# Editing a nanobody against signal peptidase I

The target was signal peptidase I: MKNCLKTWTAMLAGAAALFAPTVLETTPLYVWNASDSVPIGLYRLRSADNLFVTELVAVQPPEPLAIFLDLNGYLPAGVPLLKRVLALPGQTVCRSGLTVSVDAIEMGEARDRDGRGRPLPKWQGCRVVGEGEFFVMNWQSVNSLDGRYFGFLPTSAVIGRAFPVWTWED

The starting nanobody was: QVQLVESGGGLVQPGGSLRLSCAASGFTFSEVDMNWYRQVPGQGLEWVTSIDDDGDIYYADSVKGRFTVSRDNPKSTVSLQMNSLKPEDTGVYYCMALGVGAGFWYHWGQGTQVTVSS

Plausible as they may be, the structures and binding effects described here are predictions, not measurements.

## CDR3 and CDR2 at the target's aromatics and prolines

Our model estimated that L98M with V100E sharply diminished binding relative to the template, meaning the best design so far (here the starting nanobody, numbered sequentially like the target). In CDR3, L98 had rested against target F68 and P121, and V100 against target W123 and F150. The variant had no reliable pose. A charge among those rings was probably costly, though the methionine may have contributed.

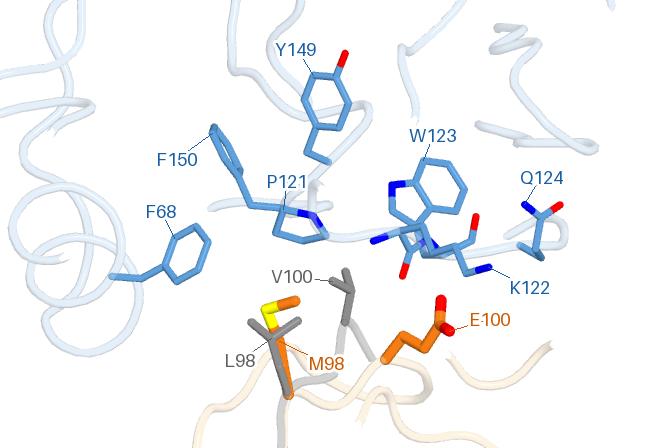
V100E and L98M overlaid on the template's pose, with old side chains gray, new ones orange and target residues, including F68, P121, W123 and F150, blue. Dashes in these pictures mark polar contacts in a single prediction; a bond that most other predictions lack is treated as absent in the text.

The S50Y/V100Y variant was predicted to bind the target far worse. The small S50 in CDR2 had sat against target P119, and with tyrosines at both 50 and 100 the binder could not be placed with confidence. Crowding at either site was a plausible cause.

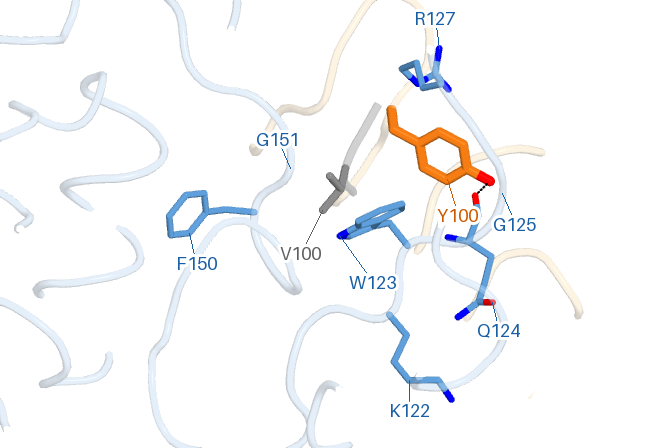
V100Y near target K122, W123 and F150.

As a variant of the template, D52Y/F104Y was a much weaker predicted binder. Binder D52 had formed a salt bridge with target K122, while F104 had lain against target P64, L65, F68, P121 and F150. No dependable pose emerged, so the lost charge pair and the new hydroxyl in a greasy patch both remained suspects.

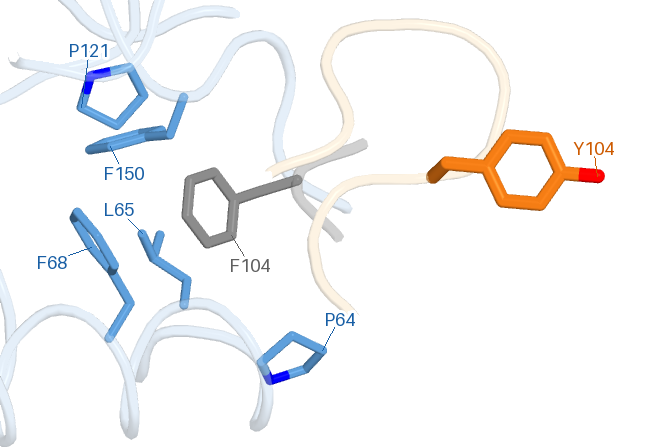
F104Y overlaid on the template's pose among target P64, L65, F68, P121 and F150.

The model estimated that L98F with V100D greatly reduced binding. With no trustworthy pose, there were no new contacts to read. Aspartate would have to give up water to sit by target W123 and F150, and phenylalanine may have overfilled the leucine's space.

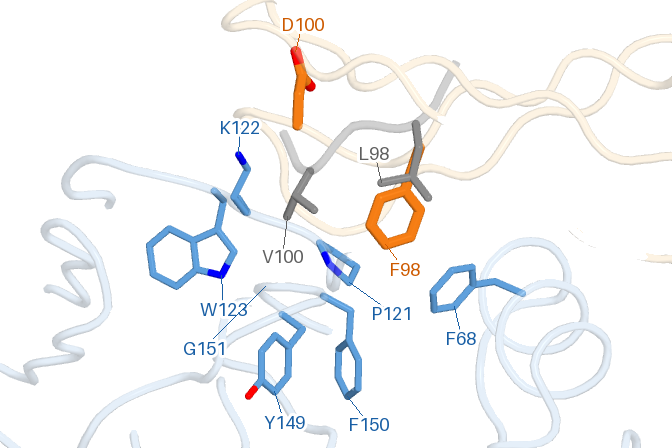
V100D and L98F near target F68, P121, W123 and F150.

## CDR2 along the target's charged loop

The V32A/D56N variant was predicted to bind better and became the template. Binder position 32, in CDR1, had no steady target contact before or after, and position 56, in CDR2, went from none to grazing target K122. These contacts did not explain the gain, and neither edit was tested alone.

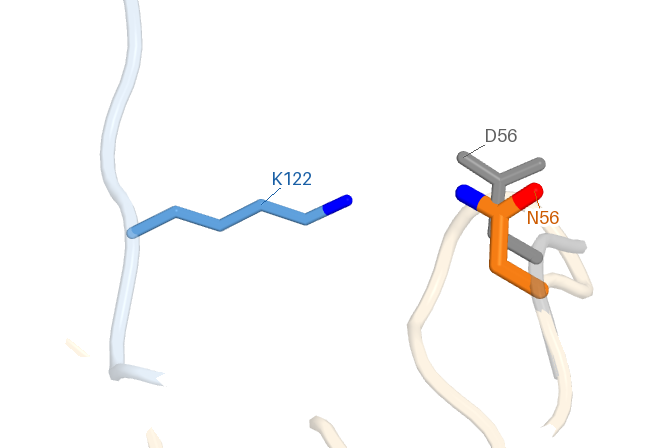
D56N beside target K122.

As a variant of this new template, Y58K was a far weaker binder in the model. The CDR2 tyrosine had lain against target R113 and P119, whereas the lysine variant found no convincing pose. Lysine offers no flat face to a proline, and its charge may have been repelled by the arginine.

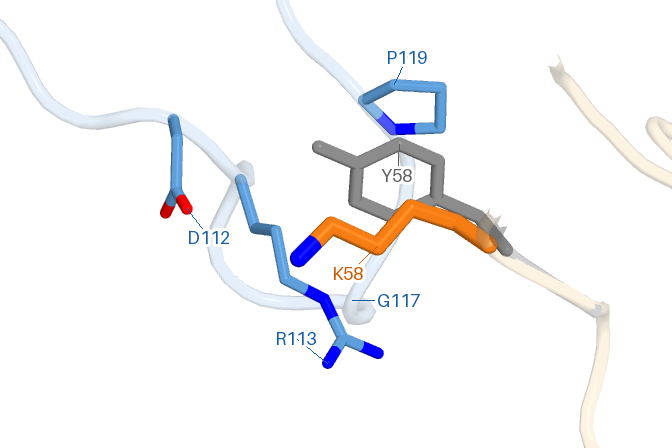
Y58K near target D112, R113, G117 and P119.

## The hydrophobic patch around target F68

Our model estimated that L98W with F104Y severely weakened binding. Both original side chains had touched target F68 and P121, and the variant could not be positioned reliably. Enlarging two residues that shared one surface may have overcrowded it.

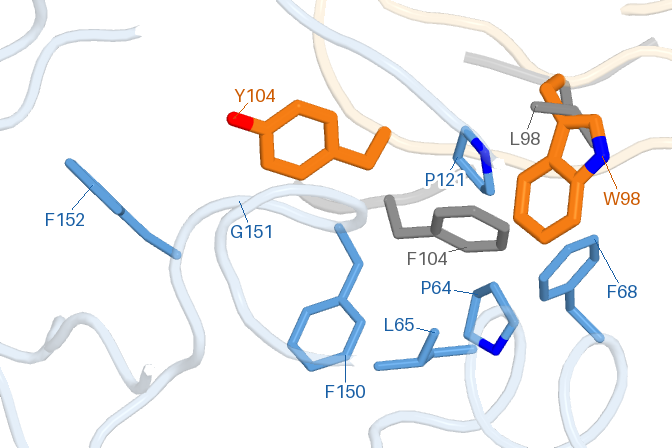
F104Y and L98W overlaid on the template's pose near target F68, P121 and F150.

The I57L/F104L variant was computed to bind better, and both edits were carried forward. Binder position 57 only brushed target R113 either way. L104 kept target F68, P121 and F150 but gave up P64 and L65, while binder A102 gained a backbone-to-backbone hydrogen bond with target F152. The smaller leucine may have let CDR3 settle closer, although its effect was not separated from that of I57L.

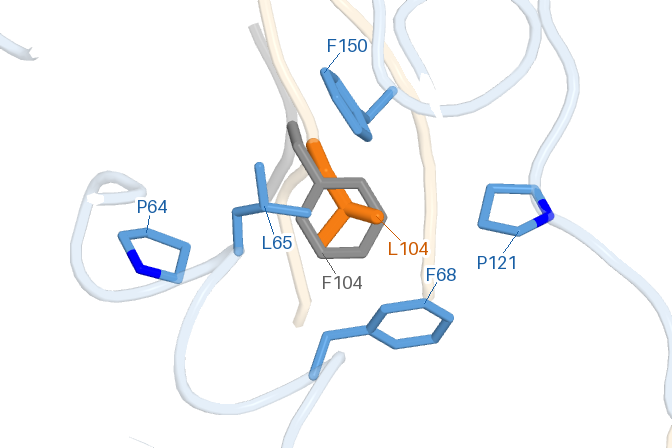
F104L among target P64, L65, F68, P121 and F150.

## CDR2 between target R113 and K122

As a variant of the template, Y58I was a much weaker predicted binder. Where tyrosine had packed against target R113 and P119, isoleucine only skimmed them and G117. Hydrophobicity alone was apparently insufficient without the ring's reach and flat shape.

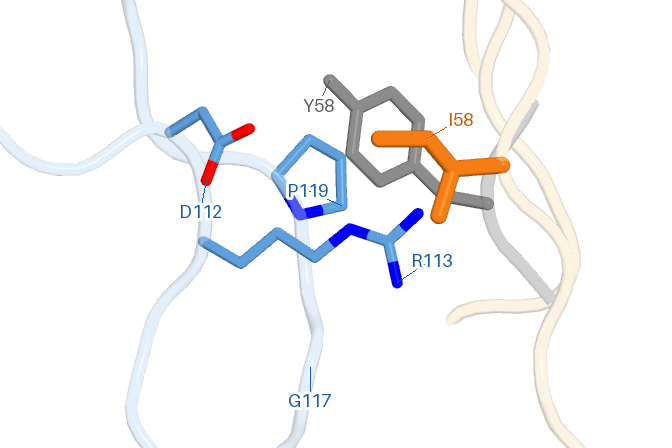
Y58I near target R113, G117 and P119.

The model estimated that N56R left binding about the same, so the template kept its asparagine. The arginine traded a glancing contact with target K122 for a salt bridge with target D112. At the edge of an interface, such a bridge may only repay the cost of shedding water and fixing a long side chain.

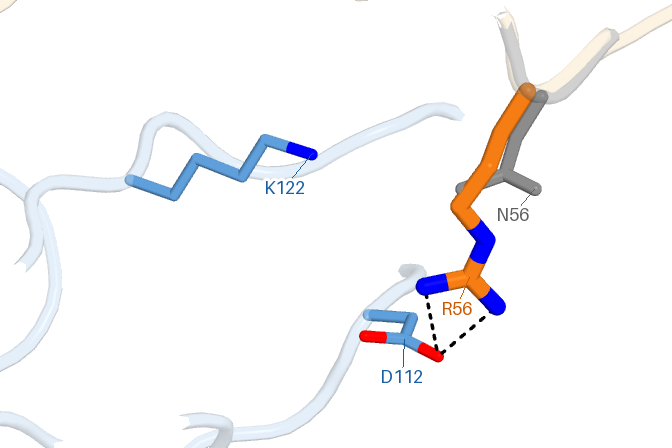
N56R with target D112 and K122.

The D54F/Y58G variant was predicted to bind worse. F54 leaned on target K122 in place of a salt bridge, and G58 hardly reached target R113, G117 and P119. Binder D53 also lost its bridge to K122, D52 its packing there, and W47 its contact with P119, although the L57 backbone gained a hydrogen bond to R113. The hold on this loop seemed looser, but the contacts did not clearly explain why the loss was milder than with Y58I.

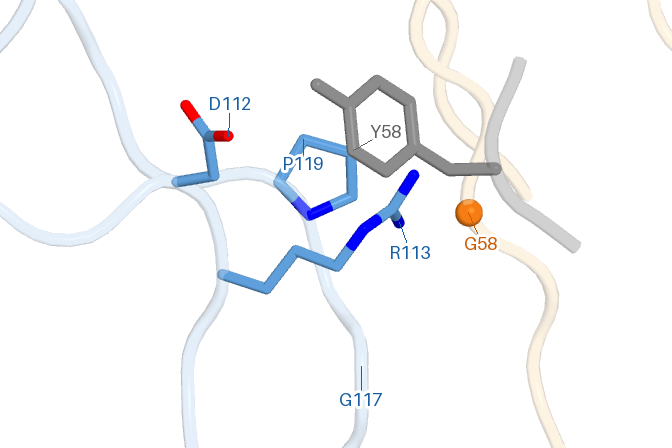
Y58G near target R113, G117 and P119.

## CDR3 from its tip to its base

As a variant of the template, A102G was an about equally effective binder in the model and was not kept. The backbone hydrogen bond with target F152 gave way to faint contacts with target R127 and F152, suggesting that this bond was dispensable.

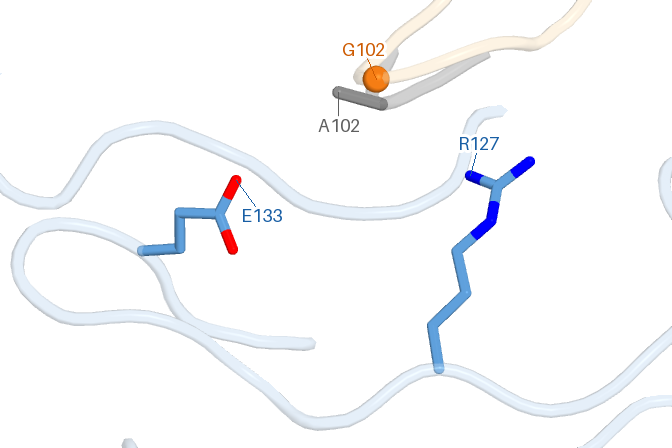
A102G near target R127 and E133.

Our model estimated that L104K drastically diminished binding. Leucine had nestled against target F68, P121 and F150, and the lysine variant had no credible pose. Those side chains offer no counter-charge, so burying lysine there was probably expensive.

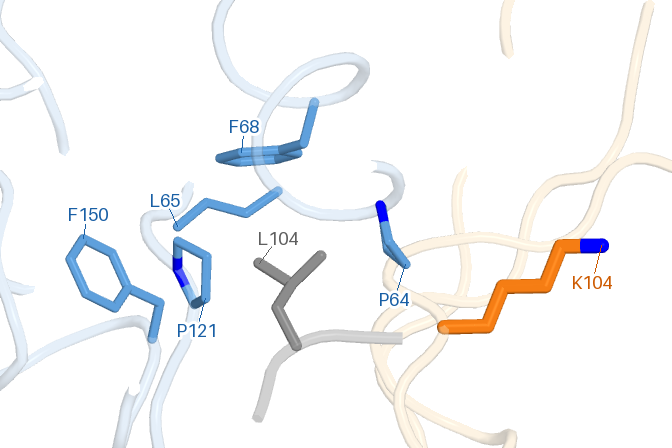
L104K overlaid on the template's pose near target F68, P121 and F150.

The D54H/V100T variant was expected to bind far worse. Binder D54 had paired with target K122, and V100 had contacted target K122, W123 and F150. The new pose was too uncertain to interpret. Threonine is close to valine in shape, so its polarity, the lost charge at 54, or both may have been responsible.

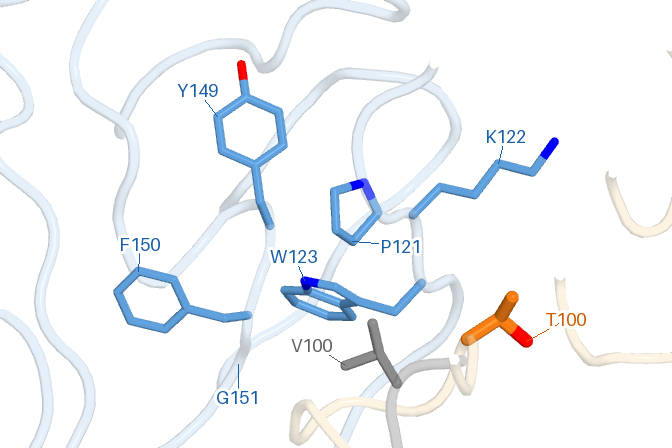
V100T near target K122, W123 and F150.

As a variant of the template, Y106M was a far stronger predicted binder and took over as the template. Tyrosine had touched target P64 and I67. Methionine kept I67 and reached F68, while binder L104 picked up P64. A flexible, nonpolar chain probably fitted this helix better than a rigid ring and left room for its neighbour.

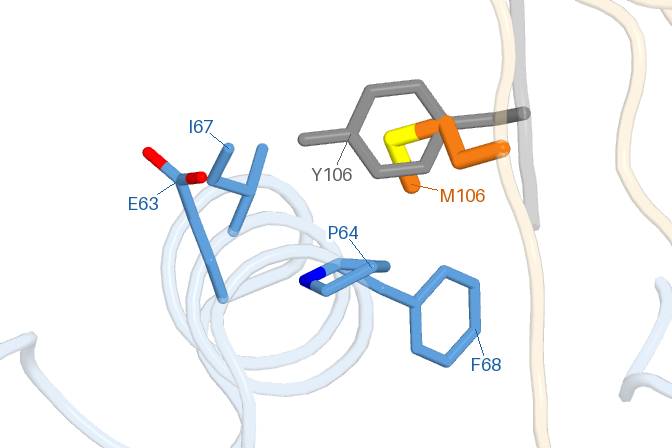
Y106M beside target P64, I67 and F68.

## CDR2 at target P119

The model estimated that S50G made little difference to binding, and the template stayed as it was. Glycine lost the serine's contact with target P119, while the backbone of binder L57 gained a hydrogen bond to target R113. Either the two changes offset each other, or neither mattered much.

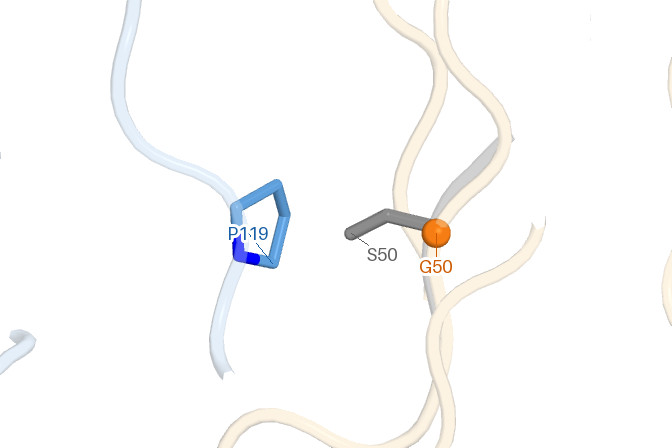
S50G beside target P119.

## The whole interface

The best design carried V32A, D56N, I57L, F104L and Y106M. It had a confidently modelled interface and was predicted to bind far better than the starting nanobody.

Its sequence was: QVQLVESGGGLVQPGGSLRLSCAASGFTFSEADMNWYRQVPGQGLEWVTSIDDDGNLYYADSVKGRFTVSRDNPKSTVSLQMNSLKPEDTGVYYCMALGVGAGLWMHWGQGTQVTVSS

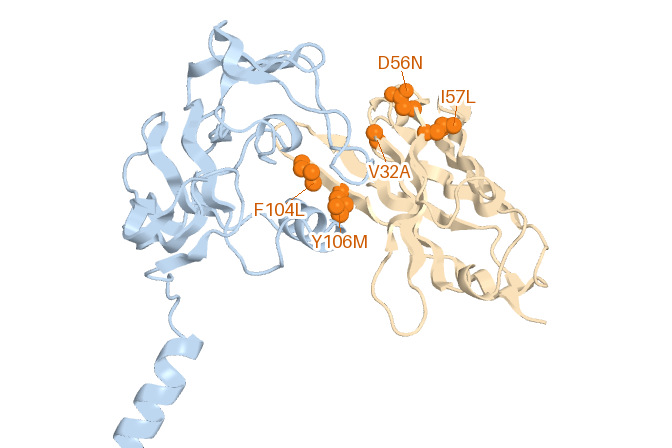
The final complex, with the target pale blue, the binder pale orange and side chains that differ from the start as orange spheres.

The predictions favored nonpolar CDR3 side chains of moderate size: L98 on target F68 and P121, V100 on W123 and F150, L104 across P64, L65, F68, P121 and F150, and M106 on I67 and F68. In the final model, L104 also made a backbone hydrogen bond with target F150. Y106M was the only gain traceable to a single edit.

In CDR2, they favored tyrosine at 58 against target R113 and P119, and a small residue at 50. They also favored keeping the acidic D52, D53 and D54 around target K122, although that evidence came from paired edits and D53 was never changed. Binder positions 56 and 102 tolerated the substitutions tried. The framework went unedited, with Y37, L45 and W108 covering target L71, Y37 hydrogen bonding to target N72, and W47 lying on target R118 and P119.

The clearest things to avoid, by these predictions, were a positive charge at binder position 104 and loss of the ring at 58. Paired edits also argued, less directly, against charged, polar or bulky residues at 100, large aromatics at 98 and tyrosine at 104.